The target is a bacterial HEPN domain-containing protein.

Target sequence: MIDKDSNIDVEKIVKHWIDTSEEDFKTMLSLFESKSYNWALFLGHISVEKLLKALYVKIHSEHAPFTHNLYRLAEYCNVELTDEKSDWLDKVTSFNLNVRYDDYKNEFYNQCTLEFTKYWIEKIKLLRIWISQML

Starting minibinder sequence: SEEERAARLAALARELRELYEEMRARSPEAAEKARRMLERMGYSMGDSTREGLAQGLMAMLVILYTDIQQNPGDEEAIELRRKARALLLRVLAQ

In silico complex, binder last:
């Protein structure tokens, strides 16, 4: 009989990443409603990152790598990547870096208008659906 | 009422300052990064408006998420993040 304890640990780790991804996604929505657009996109990136980490753990039965790079996480998961999905993953990855390093002219803060943020929240939602279909 | 809301915001502001001091005790460098990030956006850790509190907590959270990603065993940072997220959600509900 296969060791059931090993399977239980994988399931618990995957559930952890999914649940905390959902928490961050809900926080993103609250921040958007409060017009905190740059912060919303920061959490939007993390919510996608956590779903990709869940997928990694499901596929490889080992802990996910320590990276914020969504494209690399998707590659590690051996998912089929269209040019469109690759571009979205790269752009959403940039939100993490742009928030952390937006220092001398507030360029990213000012870039995060209502229209820009709404557009990318919709792409974040689509990415989350796409990844969730593989979980 | 407006008086009850102002009292709730004042209490939340005290909680944020206590949490910021916990963050500074853990890492003066991390706390200073959060303070500088907040300052660039035109806020200070002393702002007690709903908007100011939310901005302060998000600046702290950005630094904490980054620290934990680079050191997932940092239990102090993990606990600080949990507290800061819970407080942020209470502030956003005001």
């Amino acid at each position: 009989m296969i060791d059931k304890d090993s399977n239980i640990d994988v399931e618990k780790i995957v559930k952890h990443w999914i649940d905390t991804s959902e928490e961050d996604f809900k926080t993103m929505l609250s921040l958007f409603e409060s017009k905190s657009y740059n912060w919303a996109l920061f959490l939007g990136h993390i919510s996608v990152e956590k779903l990709l980490k869940a997928l990694y753990v499901k596929i490889h039965s080992e802990h996910a790598p320590f990276t914020h790079n969504l494209y690399r996480l998707a590659e590690y998961c051996n998912v089929e990547l269209t040019d469109e999905k690759s571009d979205w993953l790269d752009k959403v990855t940039s939100f993490n870096l742009n928030v952390r390093y937006d220092d001398y002219k507030n360029e990213f803060y000012n870039q995060c208008t209502l229209e820009f943020t709404k557009y990318w929240i919709e792409k974040i939602k689509l990415l989350r659906i796409w990844i969730s279909q593989m979980l | 009422s407006e008086e009850e809301r102002a009292a709730r915001l004042a209490a939340l502001a005290r909680e944020l300052r206590e949490l910021y001091e916990e963050m500074r005790a853990r890492s003066p460098e991390a706390a200073e990064k959060a303070r500088r990030m907040l300052e660039r956006m035109g806020y200070s850790m002393g702002d007690s408006t709903r908007e100011g509190l939310a901005q302060g907590l998000m600046a702290m959270l950005v630094i904490l998420y980054t620290d934990i990603q680079q050191n997932p065993g940092d239990e102090e940072a993990i606990e600080l993040r949990r507290k800061a997220r819970a407080l942020l959600l209470r502030v956003l509900a005001q």

Nothing was measured in a lab: every structure and every effect described here came from computation.

The first design combined Q69D, Q70D and I78V. In the binder's loop between helices 3 and 4, Gln69 had touched target His68 and hydrogen-bonded to the Thr67 backbone, while Gln70, like Ile78 in helix 4, had no lasting contact. Predicted affinity increased greatly, and all three substitutions were kept. Asp69 lay against target Phe66, Asp70 met Trp17 and formed a salt bridge with Lys50, and Val78 reached His16. Binder Thr66 and Pro72 also gained contacts, so a broader interface probably helped, though no single substitution could be credited.

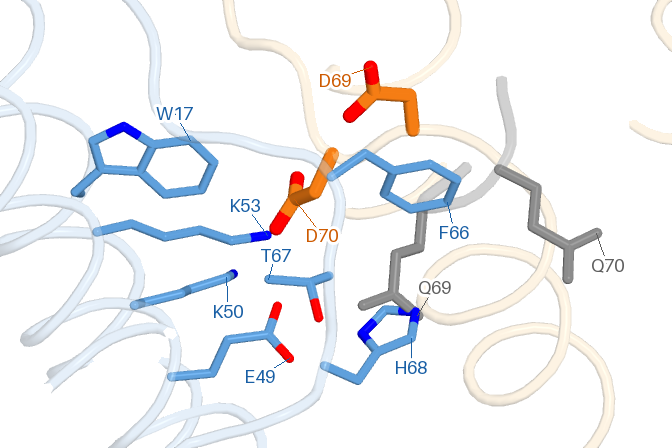
Q69D and Q70D near target Trp17, Lys50, Phe66 and His68, with old side chains gray, new ones orange and target residues blue. The close-ups each come from a single predicted structure, whose polar contacts are dashed; the text follows the consensus of the predictions, so the two can differ.

Next came T66D in helix 3, where the threonine had rested against target Phe42 and Arg100 and hydrogen-bonded through its backbone to His68. The substitution was predicted to destabilize the complex and was dropped. The aspartate bonded to His68 and paired with Arg100, but lost Phe42, while binder Asp70 lost its partners. A charge may have been poorly suited to this partly nonpolar site.

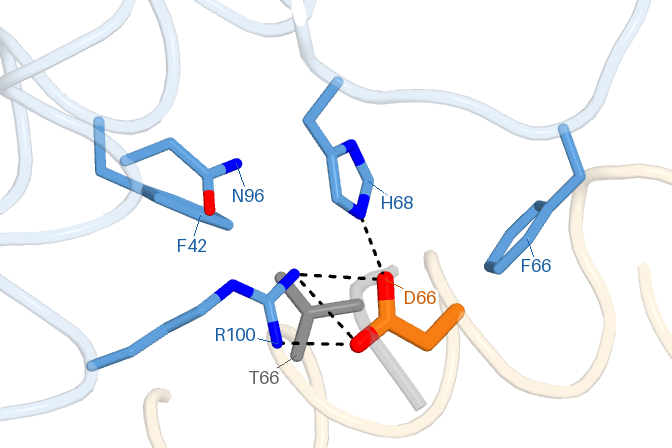
T66D with target Phe42, His68 and Arg100.

Y65D replaced a helix 3 tyrosine that had hydrogen-bonded to target Asp24 and lain against Phe42, Leu43 and Ile46. Predicted affinity fell sharply, so the tyrosine stayed. Asp65 only grazed Ile46, and binder Thr66 lost its contacts too. Tyrosine offers both a large nonpolar face and a hydrogen-bond donor, and this site probably needed that combination.

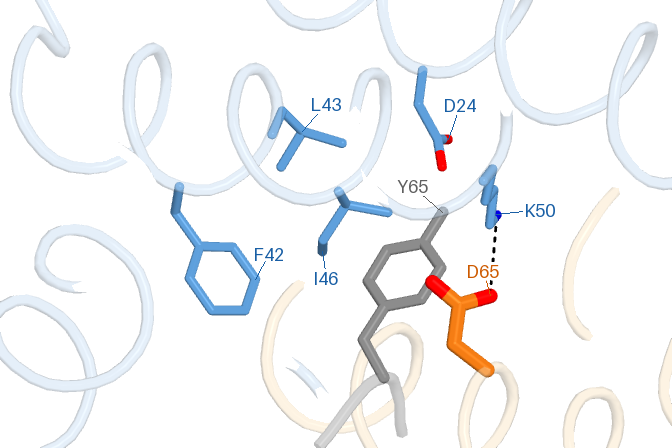
Y65D with target Asp24, Phe42, Leu43 and Ile46.

In the same helix, V62G removed a side chain nestled among target Trp39, Phe42 and Arg100. It was predicted to be harmless but brought no gain, and was not kept. Glycine hardly reached those residues, yet binder Met37 and Thr66 made new contacts with Arg100, which may have compensated.

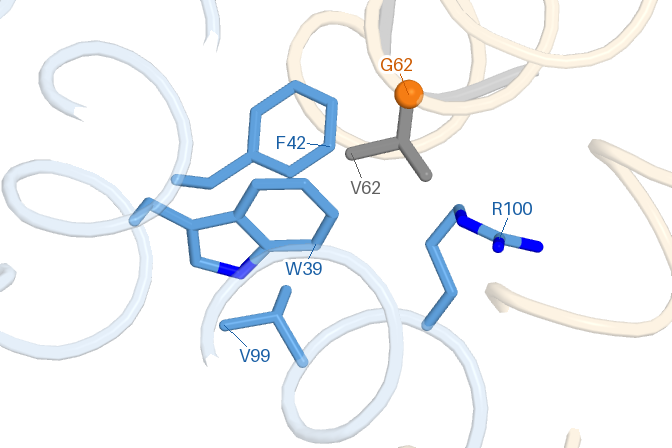
V62G with target Trp39, Phe42 and Arg100.

The following design paired P72K with L92K. Loop residue Pro72 had touched target Ile13 and His16, and Leu92 in helix 4 had touched Leu31. Together the substitutions were predicted to be harmful, and both were discarded. Lys72 found no stable partner, whereas Lys92 hydrogen-bonded to target Ser34 and Ser36. Those bonds apparently did not repay the lost nonpolar contacts, although either substitution could have been responsible.

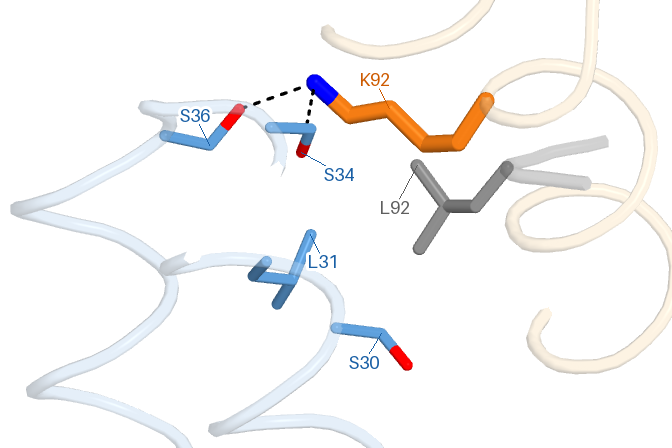
L92K with target Leu31, Ser34 and Ser36.

D70A removed the loop aspartate that had touched target Trp17 and paired with Lys50. Predicted affinity was essentially unchanged, and Asp70 remained. Alanine still touched Trp17, which suggested that the salt bridge contributed little. Exposed charge pairs often gain little over contact with water.

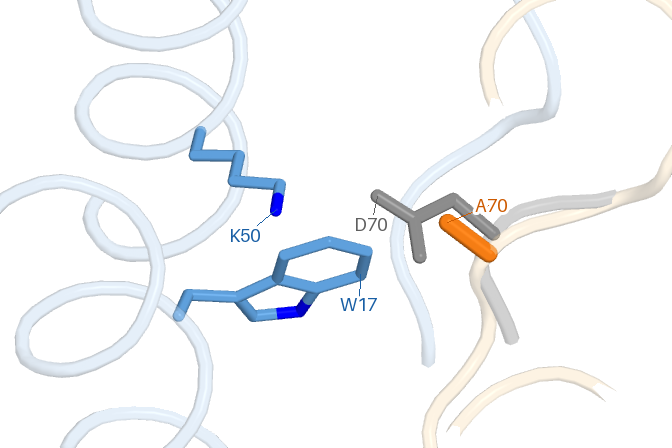
D70A with target Trp17 and Lys50.

R40M and D67I were then made together. Arg40 in helix 2 had only brushed target Arg100, Asp102 and Asp103, while Asp67 in helix 3 had formed a salt bridge with Arg100. The pair was predicted to destabilize the complex severely and was set aside. The binder shifted: the Met40 backbone bonded to target Asn106, Ile67 had no lasting partner, and binder Thr66 lost Phe42 and His68. Losing the Asp67 charge may have contributed, but its effect was not isolated.

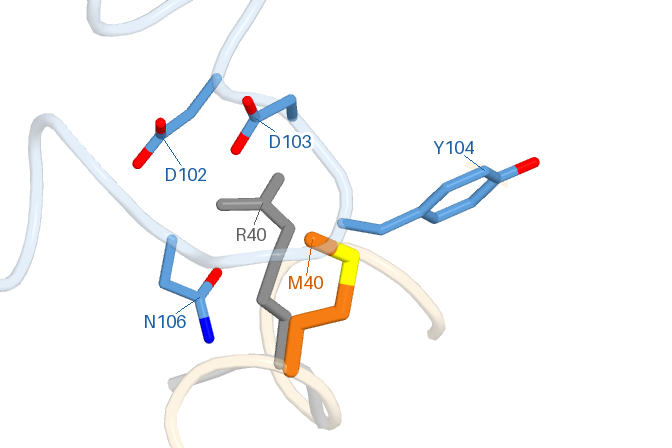
R40M near target Asp102, Asp103 and Asn106, with the old binder laid onto the new pose.

R40E instead reversed the charge of that same lightly engaged arginine. This was predicted to be helpful, and it entered the best design so far. Glu40 made no persistent contact, though binder Val62 gained one with target Val99. Relief of repulsion from target Arg100 was possible, but acidic residues also lay nearby, and the contacts did not clearly explain the gain.

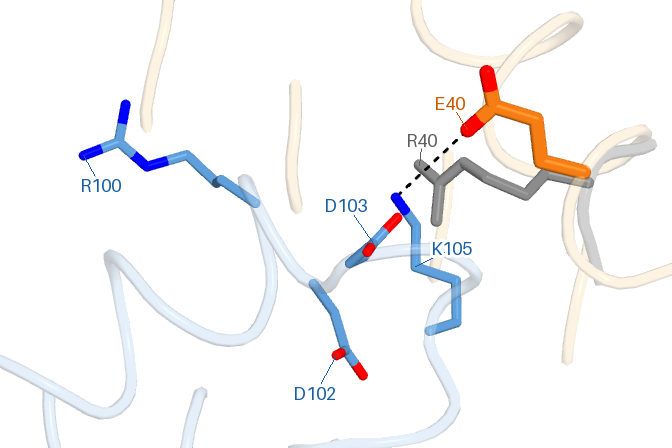
R40E with target Arg100, Asp102, Asp103 and Lys105.

T66Y put a large ring in place of the threonine beside target Phe42, His68 and Arg100. A large decrease in predicted affinity followed, and threonine was retained. Tyr66 touched His68 and hydrogen-bonded to Asn96 and the Leu97 backbone, but gave up Phe42. Aspartate had also lost Phe42, suggesting that a small, neutral side chain fitted here better than one offering extra polar bonds.

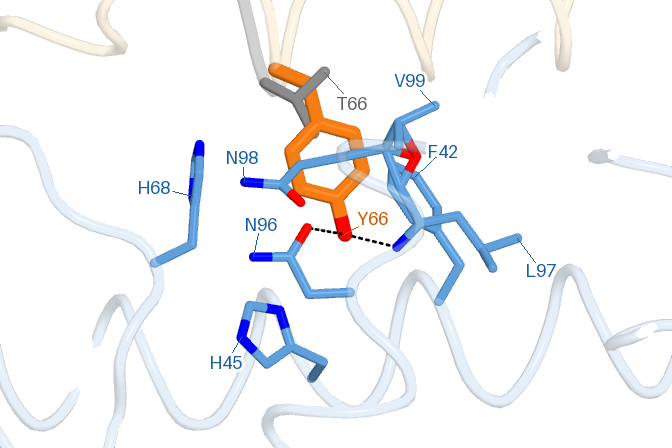
T66Y with target Phe42, His68, Asn96 and Leu97.

Another design combined S48T, in the loop before helix 3, with A54K in that helix. Neither original residue had held a contact with the target. The pair was predicted to stabilize the complex and was carried forward. Thr48 remained unengaged, while the long Lys54 side chain hydrogen-bonded to target Ser36. Binder Asp70 also gained Phe66 and a salt bridge with Lys53, so the benefit could have arisen in several places.

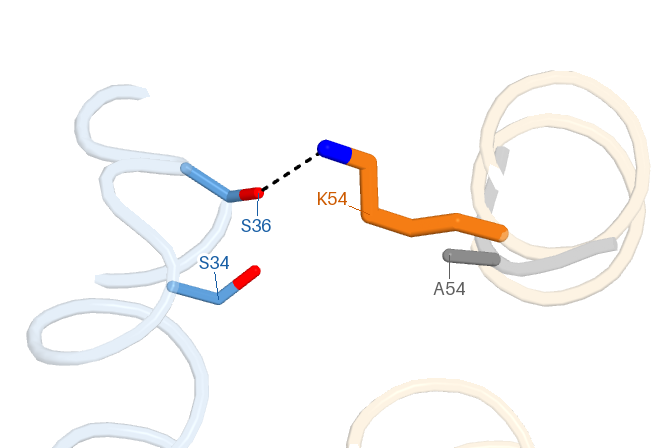
A54K with target Ser34 and Ser36.

M37A, R85A and L88Q altered two helices at once. Met37 in helix 2 had touched target Trp39; in helix 4, Arg85 had contacted Thr27 and paired with Glu23, and Leu88 had covered Leu31. Predicted affinity dropped steeply, and none was kept. The binder could no longer be placed with confidence. Removing nonpolar contacts and a salt bridge together was the likely cause, with the individual shares unknown.

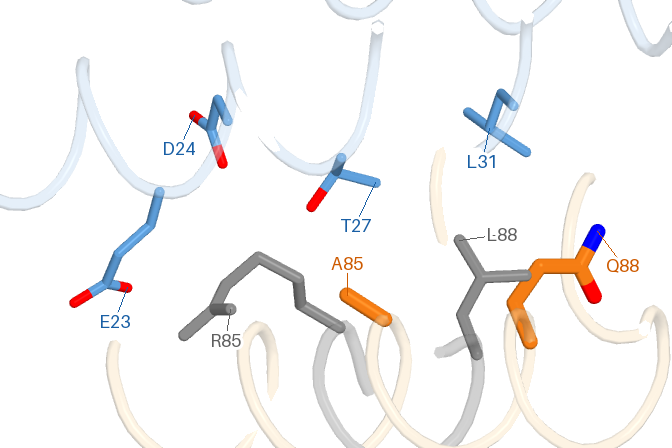
R85A and L88Q with target Glu23, Asp24, Thr27 and Leu31.

M58V and Y65L shortened two helix 3 residues. Met58 had spanned target Leu31 and Trp39, and Tyr65 had engaged Asp24, Phe42 and Ile46. The combination was predicted to be very harmful and was abandoned. In a shifted pose, Val58 kept only Trp39, Leu65 lost steady contact, and binder Gln55 lost its hydrogen bond to Trp39. Nonpolar character alone seemed insufficient without the original reach and shape.

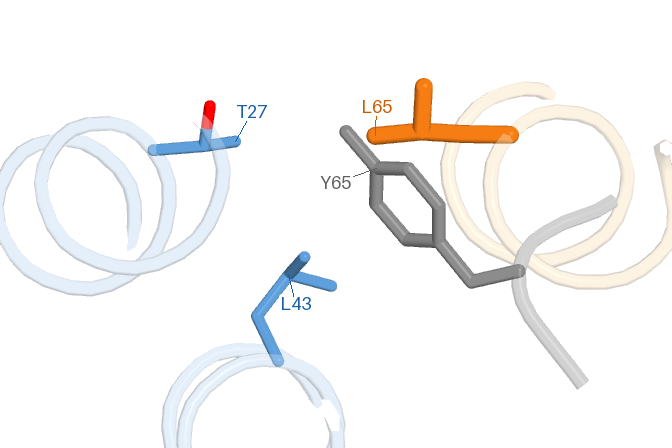
Y65L near target Thr27 and Leu43, with the old binder laid onto the new pose.

Y65I was combined with D67Y and L88K. Besides Tyr65 and its site around target Asp24 and Phe42, this changed Asp67, by then only skimming target Phe66 and Arg100, and Leu88, which lay on Leu31. The design was predicted to destabilize the complex strongly and went no further. The binder adopted a different pose, with Ile65 touching Phe42 and neither Tyr67 nor Lys88 engaged. This again pointed to a need for Tyr65, although the other substitutions may have added to the loss.

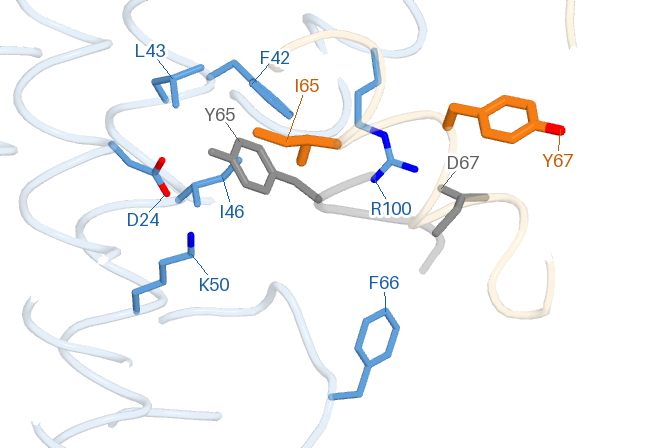
Y65I and D67Y with target Asp24, Phe42, Ile46, Phe66 and Arg100.

Then came L16I, D70Q and V78I. Binder Leu16 in helix 1 had no lasting contact, Asp70 had touched target Trp17 and Phe66 and paired with Lys53 close to Glu49, and Val78 had touched His16. The predicted effect was neutral, leaving the best design so far in place. Gln70 kept Trp17 and hydrogen-bonded to His16 and Lys50, while neither isoleucine engaged the target. As with alanine, position 70 appeared not to need a charge.

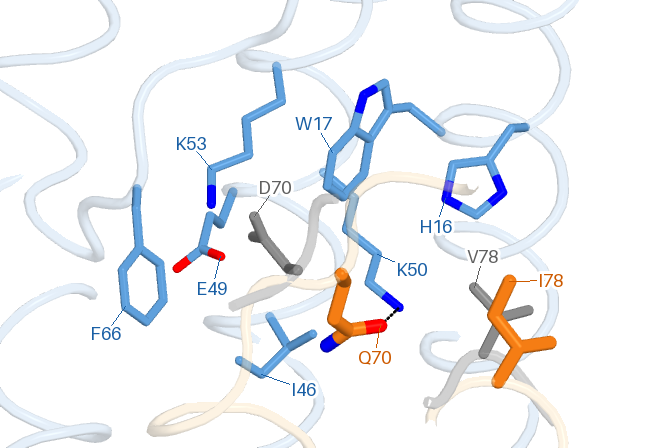
D70Q and V78I with target His16, Trp17, Lys50 and Lys53.

Q55W, Y65K and R85L each replaced a residue that had made a polar bond: Gln55 in helix 3 to target Trp39, Tyr65 to Asp24, and Arg85 to Glu23. Predicted affinity decreased drastically, so all were rejected. No reliable binding arrangement emerged. The loss of Tyr65 could have been enough, given the result with Y65D, so the other two positions could not be judged separately.

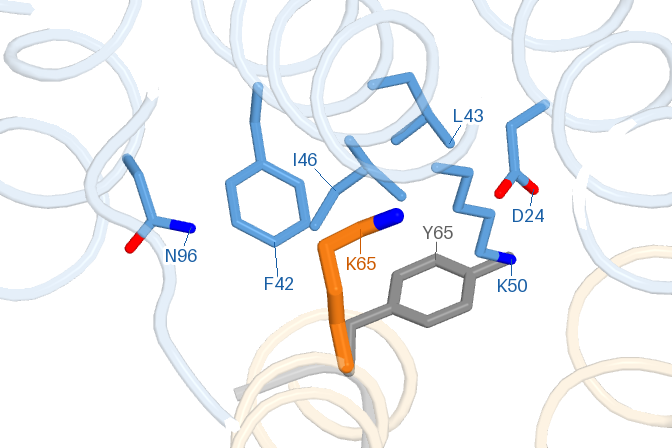
Y65K near target Asp24, Phe42 and Ile46, with the variant laid onto the earlier design's pose.

K54L replaced the lysine that had hydrogen-bonded to target Ser36. It made no appreciable difference to predicted affinity, and lysine stayed. Leu54 only brushed Ser36 and Trp39, so the hydrogen bond was probably not the main source of the earlier gain from S48T and A54K.

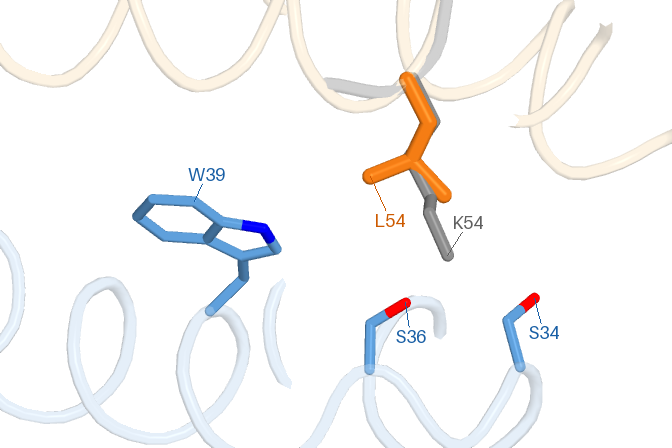
K54L with target Ser34, Ser36 and Trp39.

The best design overall carried R40E, S48T, A54K, Q69D, Q70D and I78V. Its modelled interface was confident, and its predicted affinity was far above that of the starting binder.

Final sequence: SEEERAARLAALARELRELYEEMRARSPEAAEKARRMLEEMGYSMGDTTREGLKQGLMAMLVILYTDIDDNPGDEEAVELRRKARALLLRVLAQ

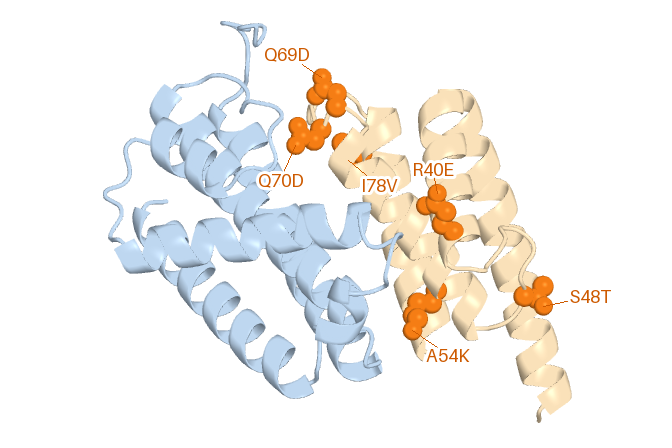
The whole final complex, with the target pale blue, the binder pale orange and the side chains that differ from the start as orange spheres.

For this target, the predictions favored a binder anchored by helix 3. The clearest preference was for Tyr65, with its ring against target Phe42 and Ile46 and a hydrogen bond to Asp24, followed by the small, neutral Thr66 beside Phe42 and His68. Around these, binder Met37, Met41, Gln55 and Met58 surrounded target Trp39, Leu88 and Leu92 covered Leu31, Arg85 paired with Glu23, and Pro72 met Ile13 and His16. These supporting residues were changed only in combinations, if at all, so the case for each was less certain.

The predictions also favored glutamate over arginine at binder position 40 and the Q69D, Q70D and I78V set as a whole, while tolerating the substitutions tried at positions 62 and 70 and leucine at 54. They disfavored replacing Tyr65, putting a negative charge or bulky ring at 66, and trading nonpolar contacts for polar side chains, even when new hydrogen bonds appeared.